The binder covers a surface made mostly of loops, edged by helix and strand, where nonpolar side chains lie among charged groups and exposed backbone. This surface belongs to PurS, a subunit of bacterial phosphoribosylformylglycinamidine synthase.

Target sequence: MMAAYLARVYVSLKPTVNDPQGNTIADGLRSLGFGEVGGVRAGKYIEVRLTAASAEEARGRIDAMCDKLLANPIIETYRFEVEDQPGG

Starting minibinder, 90 residues: PSKAFVERVFKKYEKELKKYQKIMEAQGYPKEYLEGFLEMAKRAAAEGQPDEVLEGLFELNIGGKVGISEKDKEELRKLVLKIIREAKSQ

Predicted starting complex, target first:
């Protein structure tokens, strides 16, 4: 029996990878008066809705999606959380 | 197509791809940004994945990056699609 799941996927740059987008954001924040900003790292938050026979199967599918599409393994790491979606 | 064949087709366009690597490096993106995208694209091509997978890879890796002009992004997208389609048409 298939059930509905929501996966919350968090993709971020590895710590040693330069982040020009984050640097631009940090500059903007300092220009707005937030001079205490030491740095910014920008990442991706991705919600995936899927069906699977179990939460464990859903996690395996999300991991495969990250490997094949959602994350660039050379520069990024990912983590995710899978939750039931009762009532679809 | 085999991964080795896909790699050879990408090698034909090495000079063109290097243009975009230099553009990205000039904006602070180390070479691994483009290299990682290209490796995922090559793998997708070797697996016979449809163009929609490449479009997703492009959006996630290139499309949203600051500091790279929309013209350069579009030219890179078209170049990679051309290479992928050539590799698939065997």
């Amino acid at each position: 029996m298939m059930a509905a799941y929501l996966a919350r996927v968090y993709v971020s740059l590895k710590p040693t990878v330069n982040d020009p987008q984050g640097n631009t954001i940090a500059d903007g924040l300092r220009s707005l008066g937030f001079g205490e900003v030491g740095g910014v790292r920008a990442g991706k938050y991705i919600e995936v809705r899927l069906t699977a026979a179990s939460a464990e199967e859903a996690r395996g599918r999300i991991d495969a999606m990250c490997d094949k599409l959602l994350a660039n393994p050379i520069i990024e790491t990912y983590r995710f959380e899978v939750e039931d979606q009762p009532g679809g | 197509p085999s991964k080795a064949f896909v790699e050879r087709v990408f090698k034909k366009y090495e000079k063109e791809l290097k243009k975009y690597q230099k553009i990205m490096e000039a904006q602070g993106y180390p070479k691994e940004y483009l290299e990682g995208f290209l490796e995922m694209a090559k793998r997708a091509a070797a697996e016979g994945q449809p163009d929609e997978v490449l479009e997703g890879l492009f959006e996630l890796n290139i499309g949203g990056k600051v500091g790279i002009s929309e013209k350069d992004k579009e030219e890179l997208r078209k170049l990679v699609l051309k290479i992928i389609r050539e590799a698939k048409s065997q």

All structures and binding changes here are computed predictions, not laboratory observations. Each step mutates the incumbent, the best design so far, and is compared with it.

Q: Keep, cut or indifferent: leucine in place of Phe37 and phenylalanine in place of Glu47? In binder helix 2, Phe37 grazes target Asn72, and Glu47 forms a salt bridge with target Lys68.

A: Cut; predicted binding worsens. No reliable complex emerges. Losing the charge pair may hurt, but either mutation could be responsible.

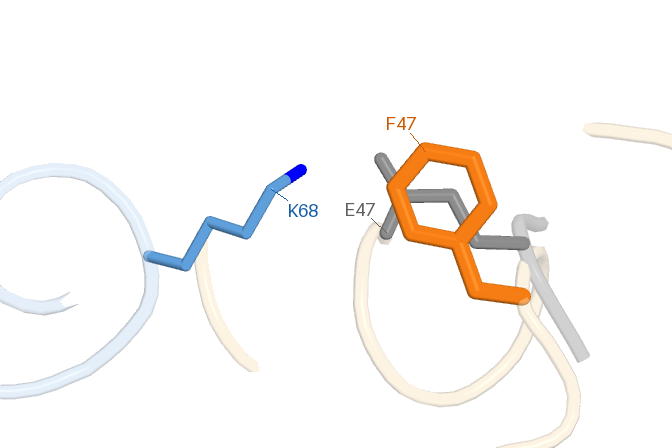
Phenylalanine (orange) in place of Glu47 (gray), with target Lys68 (blue). These views use one predicted model apiece and draw its polar contacts as dashes; the discussion ignores those that don't recur across predictions.

Q: Will aspartate in place of Glu35 and lysine in place of Glu75 let the binder engage more strongly? Glu35, in helix 2, brushes target Ile74; Glu75, in helix 4, has no lasting target contact.

A: Yes, more strongly by prediction, and both mutations enter the incumbent. Their own contacts are unchanged and offer no explanation, though binder Lys65 gains a hydrogen bond to the backbone of target Ala42.

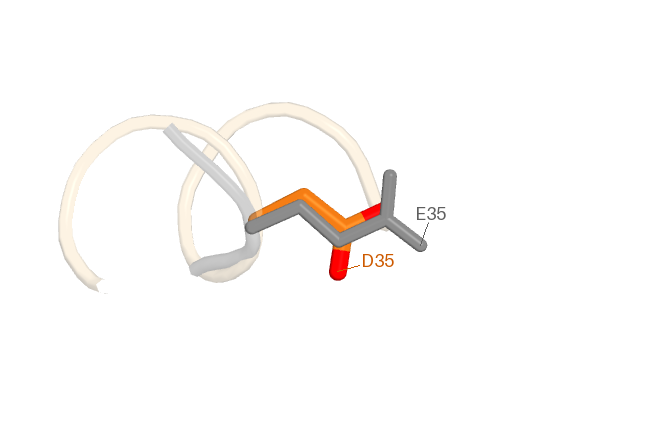
Aspartate in place of Glu35, with no target residue near enough to show.

Q: How does isoleucine in place of Phe37, at the fringe of target Asn72, affect affinity?

A: Computed affinity decreases sharply, with no dependable binding arrangement. Since the ring contributes so little contact, it may instead support the binder's fold.

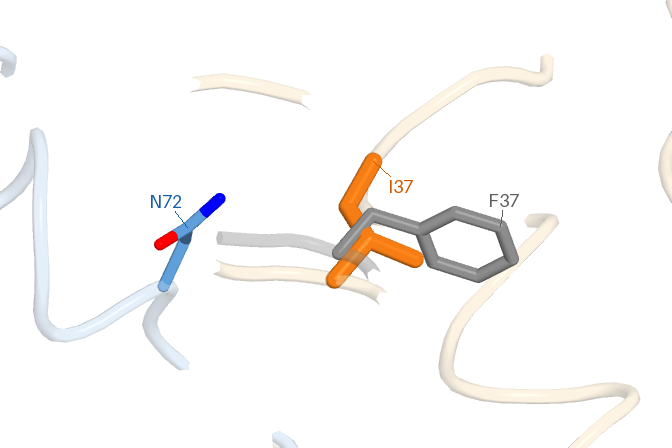
Isoleucine in place of Phe37, with target Asn72.

Q: Is complex formation favoured by alanine in place of Gly56, a helix 3 residue just reaching target Leu69?

A: Predicted formation is essentially unaffected, so the incumbent stays. The methyl group rests against Leu69, and binder Tyr33 and Val66 gain packing, while Lys65 loses its bond to target Ala42. These changes may cancel.

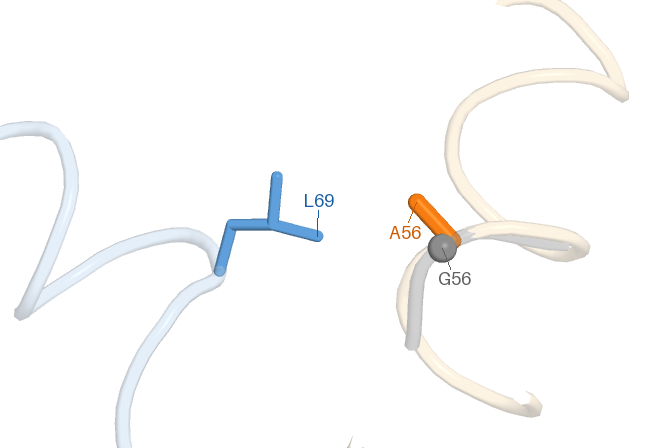
Alanine in place of Gly56, with target Leu69.

Q: What is the call on glutamate in place of Pro30 and glycine in place of Met40? Loop residue Pro30 skims target Val17 and Asn18; Met40, in helix 2, nestles among target Leu69, Ala71, Asn72 and Pro73.

A: Cut; modelled binding worsens. Glu30 lies against Val17 and Asn18 and hydrogen-bonds to the latter's backbone, but Gly40 holds no contact. Losing methionine's packing plausibly outweighs the gain.

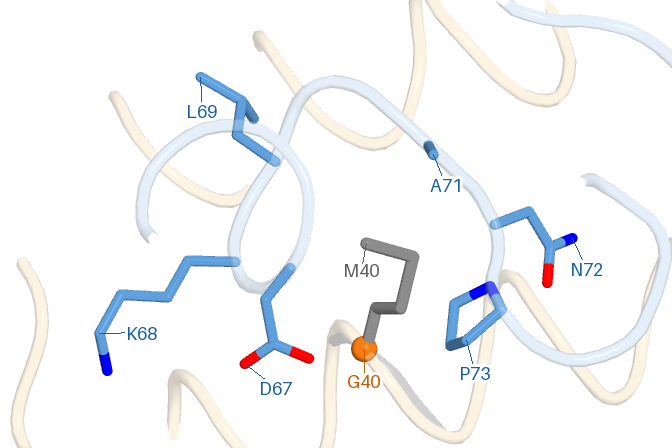
Glycine in place of Met40, with target Leu69, Ala71, Asn72 and Pro73.

Q: Will serine in place of Lys65 strengthen engagement? This helix 3 lysine hydrogen-bonds to target Gln21 and the Ala42 backbone.

A: No, weaker engagement is expected. Serine makes neither bond, probably because it is too short. Binder Tyr33 also loses its hold on target Val17 and Asn18.

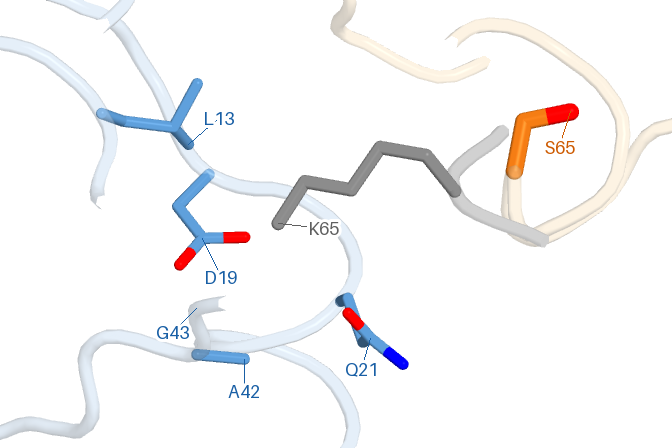
Serine in place of Lys65, with target Gln21, Ala42 and their neighbours.

Q: What does tryptophan in place of Gln27, a helix 1 residue lightly touching target Pro20, do to affinity?

A: Predicted affinity decreases. The large ring still only brushes Pro20. Contacts elsewhere shift as they do with the neutral Ala56 mutation, so they do not explain the decline.

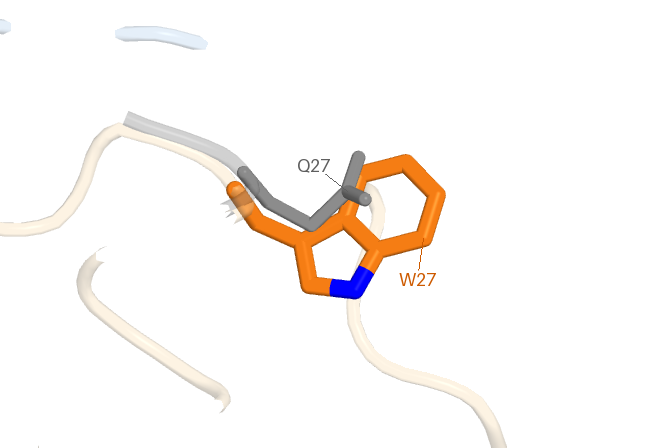
Tryptophan in place of Gln27, with no target residue near enough to show.

Q: Do tyrosine in place of Arg43 and glutamate in place of Gly56 favour the complex? Arg43, in helix 2, grips target Asp67 through packing, a salt bridge and a hydrogen bond to its backbone; Gly56 borders target Leu69.

A: The complex is predicted to be strongly disfavoured, and its geometry is uncertain. Removing a charge pair and putting an acid beside leucine could both contribute.

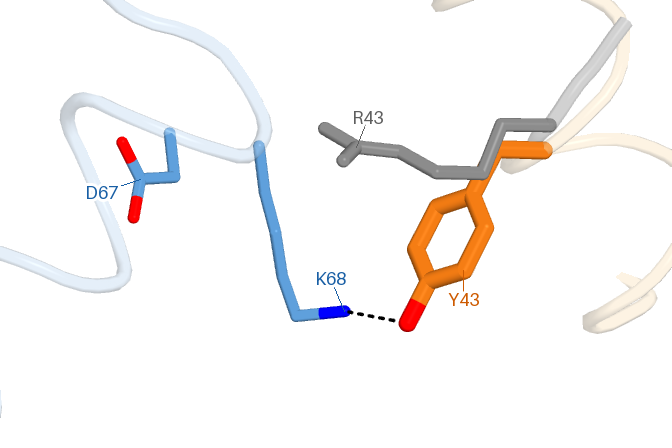
Tyrosine in place of Arg43, with target Asp67 and Lys68.

Q: Keep or cut arginine in place of Tyr29 and proline in place of Gly56? Loop residue Tyr29 leans on target Pro20, while Gly56 scarcely meets target Leu69.

A: Cut; computed binding worsens greatly. Pro56 presses against Leu69, but Arg29 only grazes Pro20, and binder Tyr33 and Lys65 lose bonds to the target backbone. Proline may distort helix 3, and the missing aromatic ring may add to the cost.

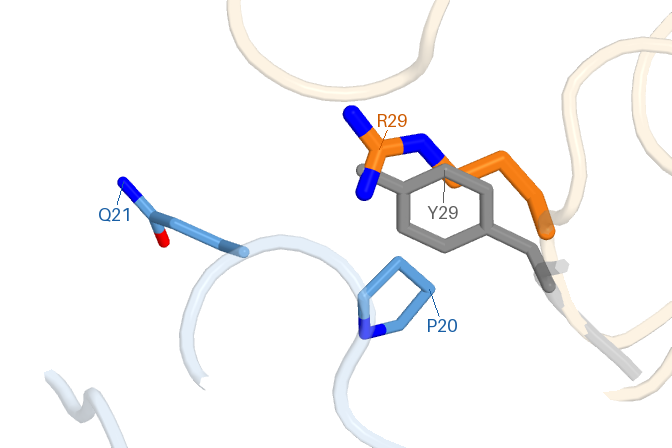
Arginine in place of Tyr29, with target Pro20 and Gln21.

Q: Will histidine in place of Arg43, the partner of target Asp67, make the binder hold more strongly?

A: No, far less strongly in the model. His43 makes no persistent contact. Shorter and mostly uncharged, it probably cannot replace arginine's pairing with the acid.

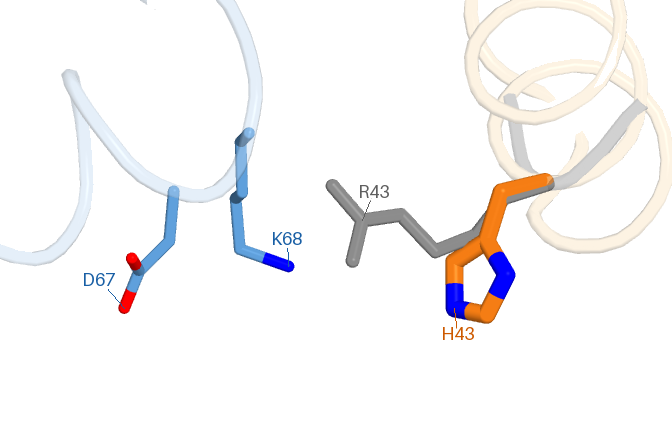
Histidine in place of Arg43, with target Asp67 and Lys68.

Q: How does affinity respond to tryptophan in place of Phe37 and alanine in place of Leu60? Phe37 skims target Asn72. Leu60, in helix 3, sits against target Leu69 and Leu70, and its backbone hydrogen-bonds to target Lys44.

A: Expected affinity falls steeply, and the binder cannot be placed reliably. Alanine may leave a hydrophobic gap, and tryptophan may crowd the fold; their effects cannot be separated.

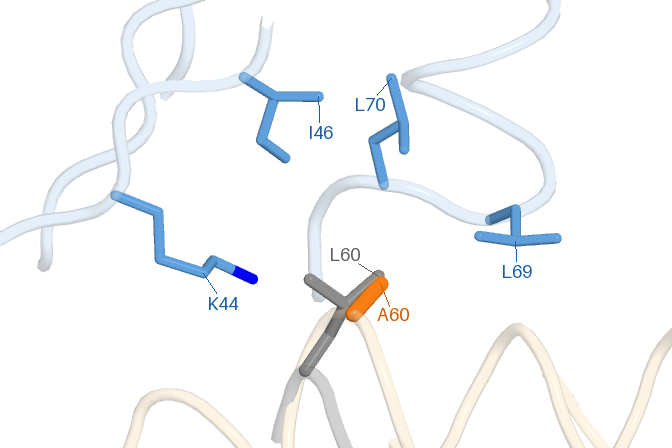
Alanine in place of Leu60, with target Lys44, Ile46, Leu69 and Leu70.

Q: Is association favoured by serine in place of Met40 and valine in place of Leu60? Together, the original residues cover target Leu69 through Pro73.

A: It is heavily disfavoured in the prediction. Val60 retains leucine's partners, but Ser40 keeps only a faint touch on Pro73. Lost methionine packing is a likely cause, though valine also suits helices less well than leucine.

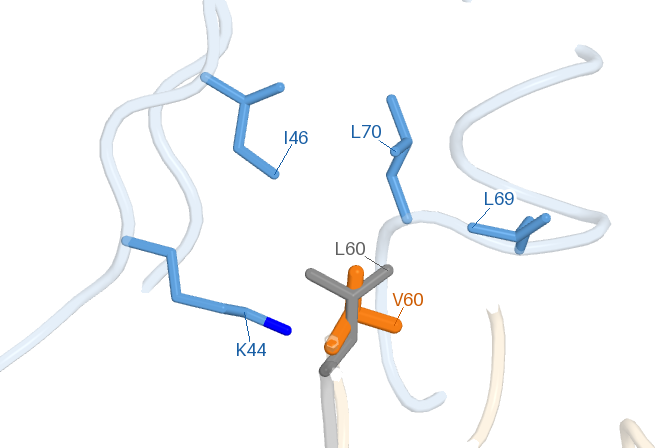
Valine in place of Leu60, with target Lys44, Ile46, Leu69 and Leu70.

Q: What is the verdict on proline in place of Leu60, which contacts target Lys44, Leu69 and Leu70?

A: Cut; predicted binding is much worse, with no trustworthy complex. Proline lacks the amide hydrogen needed for helical bonding and probably disrupts helix 3.

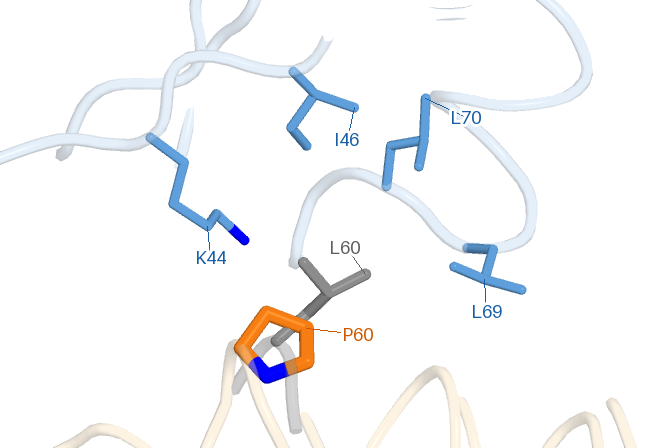
Proline in place of Leu60, with target Lys44, Ile46, Leu69 and Leu70.

Q: Will leucine in place of Met40 tighten engagement? Methionine spans target Leu69, Ala71, Asn72 and Pro73.

A: No, modelled engagement weakens. Leucine reaches only Pro73, suggesting that this loop needs methionine's length and flexibility as well as its hydrophobicity.

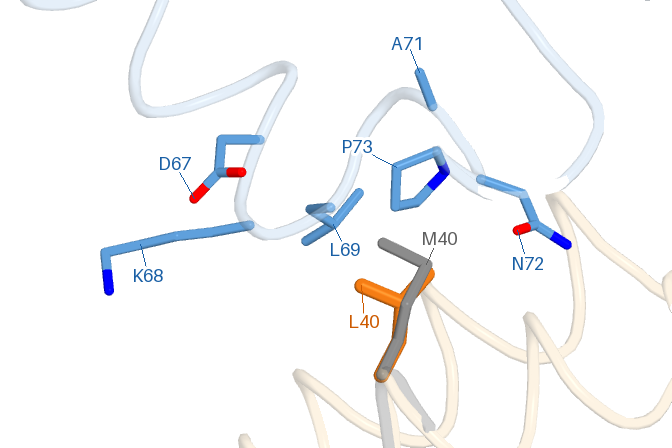
Leucine in place of Met40, with target Leu69, Ala71, Asn72 and Pro73.

Q: What happens to affinity with methionine in place of Tyr29 and histidine in place of Lys65? Tyr29 rests on target Pro20; Lys65 bonds to target Gln21 and Ala42.

A: Computed affinity drops greatly. Met29 preserves the Pro20 contact, but His65 disengages, and binder Tyr33 releases target Val17 and Asn18. The resemblance to Ser65 suggests that losing lysine contributes.

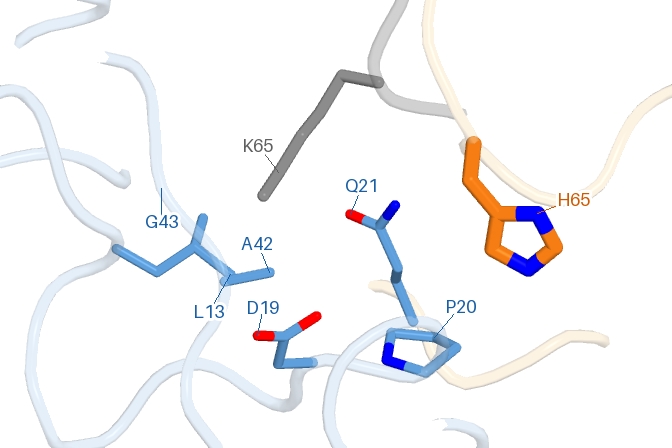
Histidine in place of Lys65, with target Gln21, Ala42 and their neighbours.

Q: Is complex formation favoured by isoleucine in place of Gly64, a helix 3 residue in marginal contact with target Gln21?

A: Favoured, according to the model, and this becomes the incumbent. The Ile64 backbone hydrogen-bonds to Gln21, and both Ile64 and binder Lys65 settle against target Lys44. Covering that lysine's hydrocarbon stem, and perhaps steadying the helix, seems to outweigh a lost bond between binder Asn61 and target Asn72.

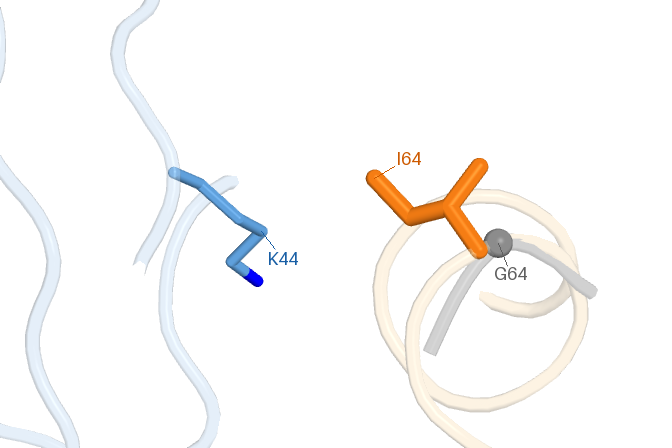
Isoleucine in place of Gly64, with target Lys44.

Q: Keep or cut leucine in place of Lys65, which now touches target Lys44 as well as bonding to Gln21 and Ala42?

A: Cut; predicted binding worsens sharply. Leu65 finds no stable contact, and Ile64 loses its bond to Gln21, although the Asn61 bond returns. As with serine and histidine, lysine's long reach and charged tip appear to be missed.

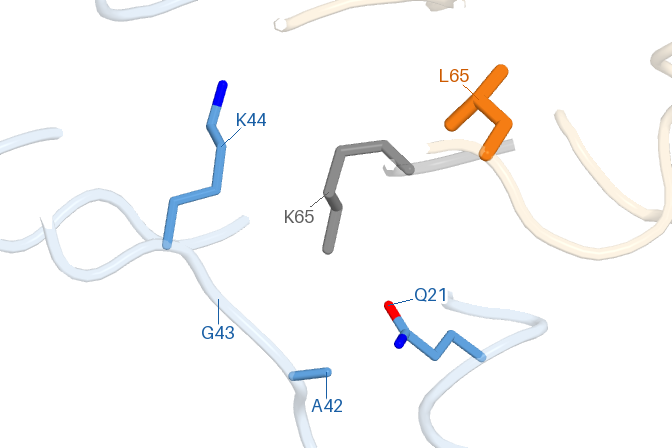
Leucine in place of Lys65, with target Gln21, Ala42, Gly43 and Lys44.

The best design carries aspartate in place of Glu35, isoleucine in place of Gly64 and lysine in place of Glu75. It is predicted to bind far better than the start, with a confidently modelled interface.

Final sequence: PSKAFVERVFKKYEKELKKYQKIMEAQGYPKEYLDGFLEMAKRAAAEGQPDEVLEGLFELNIGIKVGISEKDKEKLRKLVLKIIREAKSQ

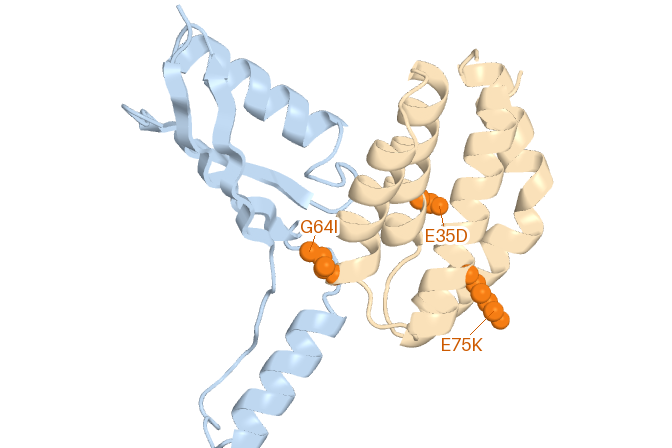
The final complex, with the target pale blue, the binder pale orange and side chains that differ from the start as orange spheres.

The predictions favour a binder that covers the target's Leu69 to Pro73 loop with a flexible methionine at position 40 and leucines at 57 and 60. They favour long, positive side chains on either side: Arg43 for target Asp67, and Lys65 for target Gln21 and Ala42, with nonpolar Ile64 against target Lys44. Phe37 is worth retaining despite its slight contact. Binder Tyr29 on target Pro20, Tyr33 on target Val17 and Ile75, and Glu47 opposite target Lys68 extend the interface, though none is tested alone. The predictions argue against shortening the side chains at 40, 43 or 65, removing the charge at the latter two, or putting proline into helix 3.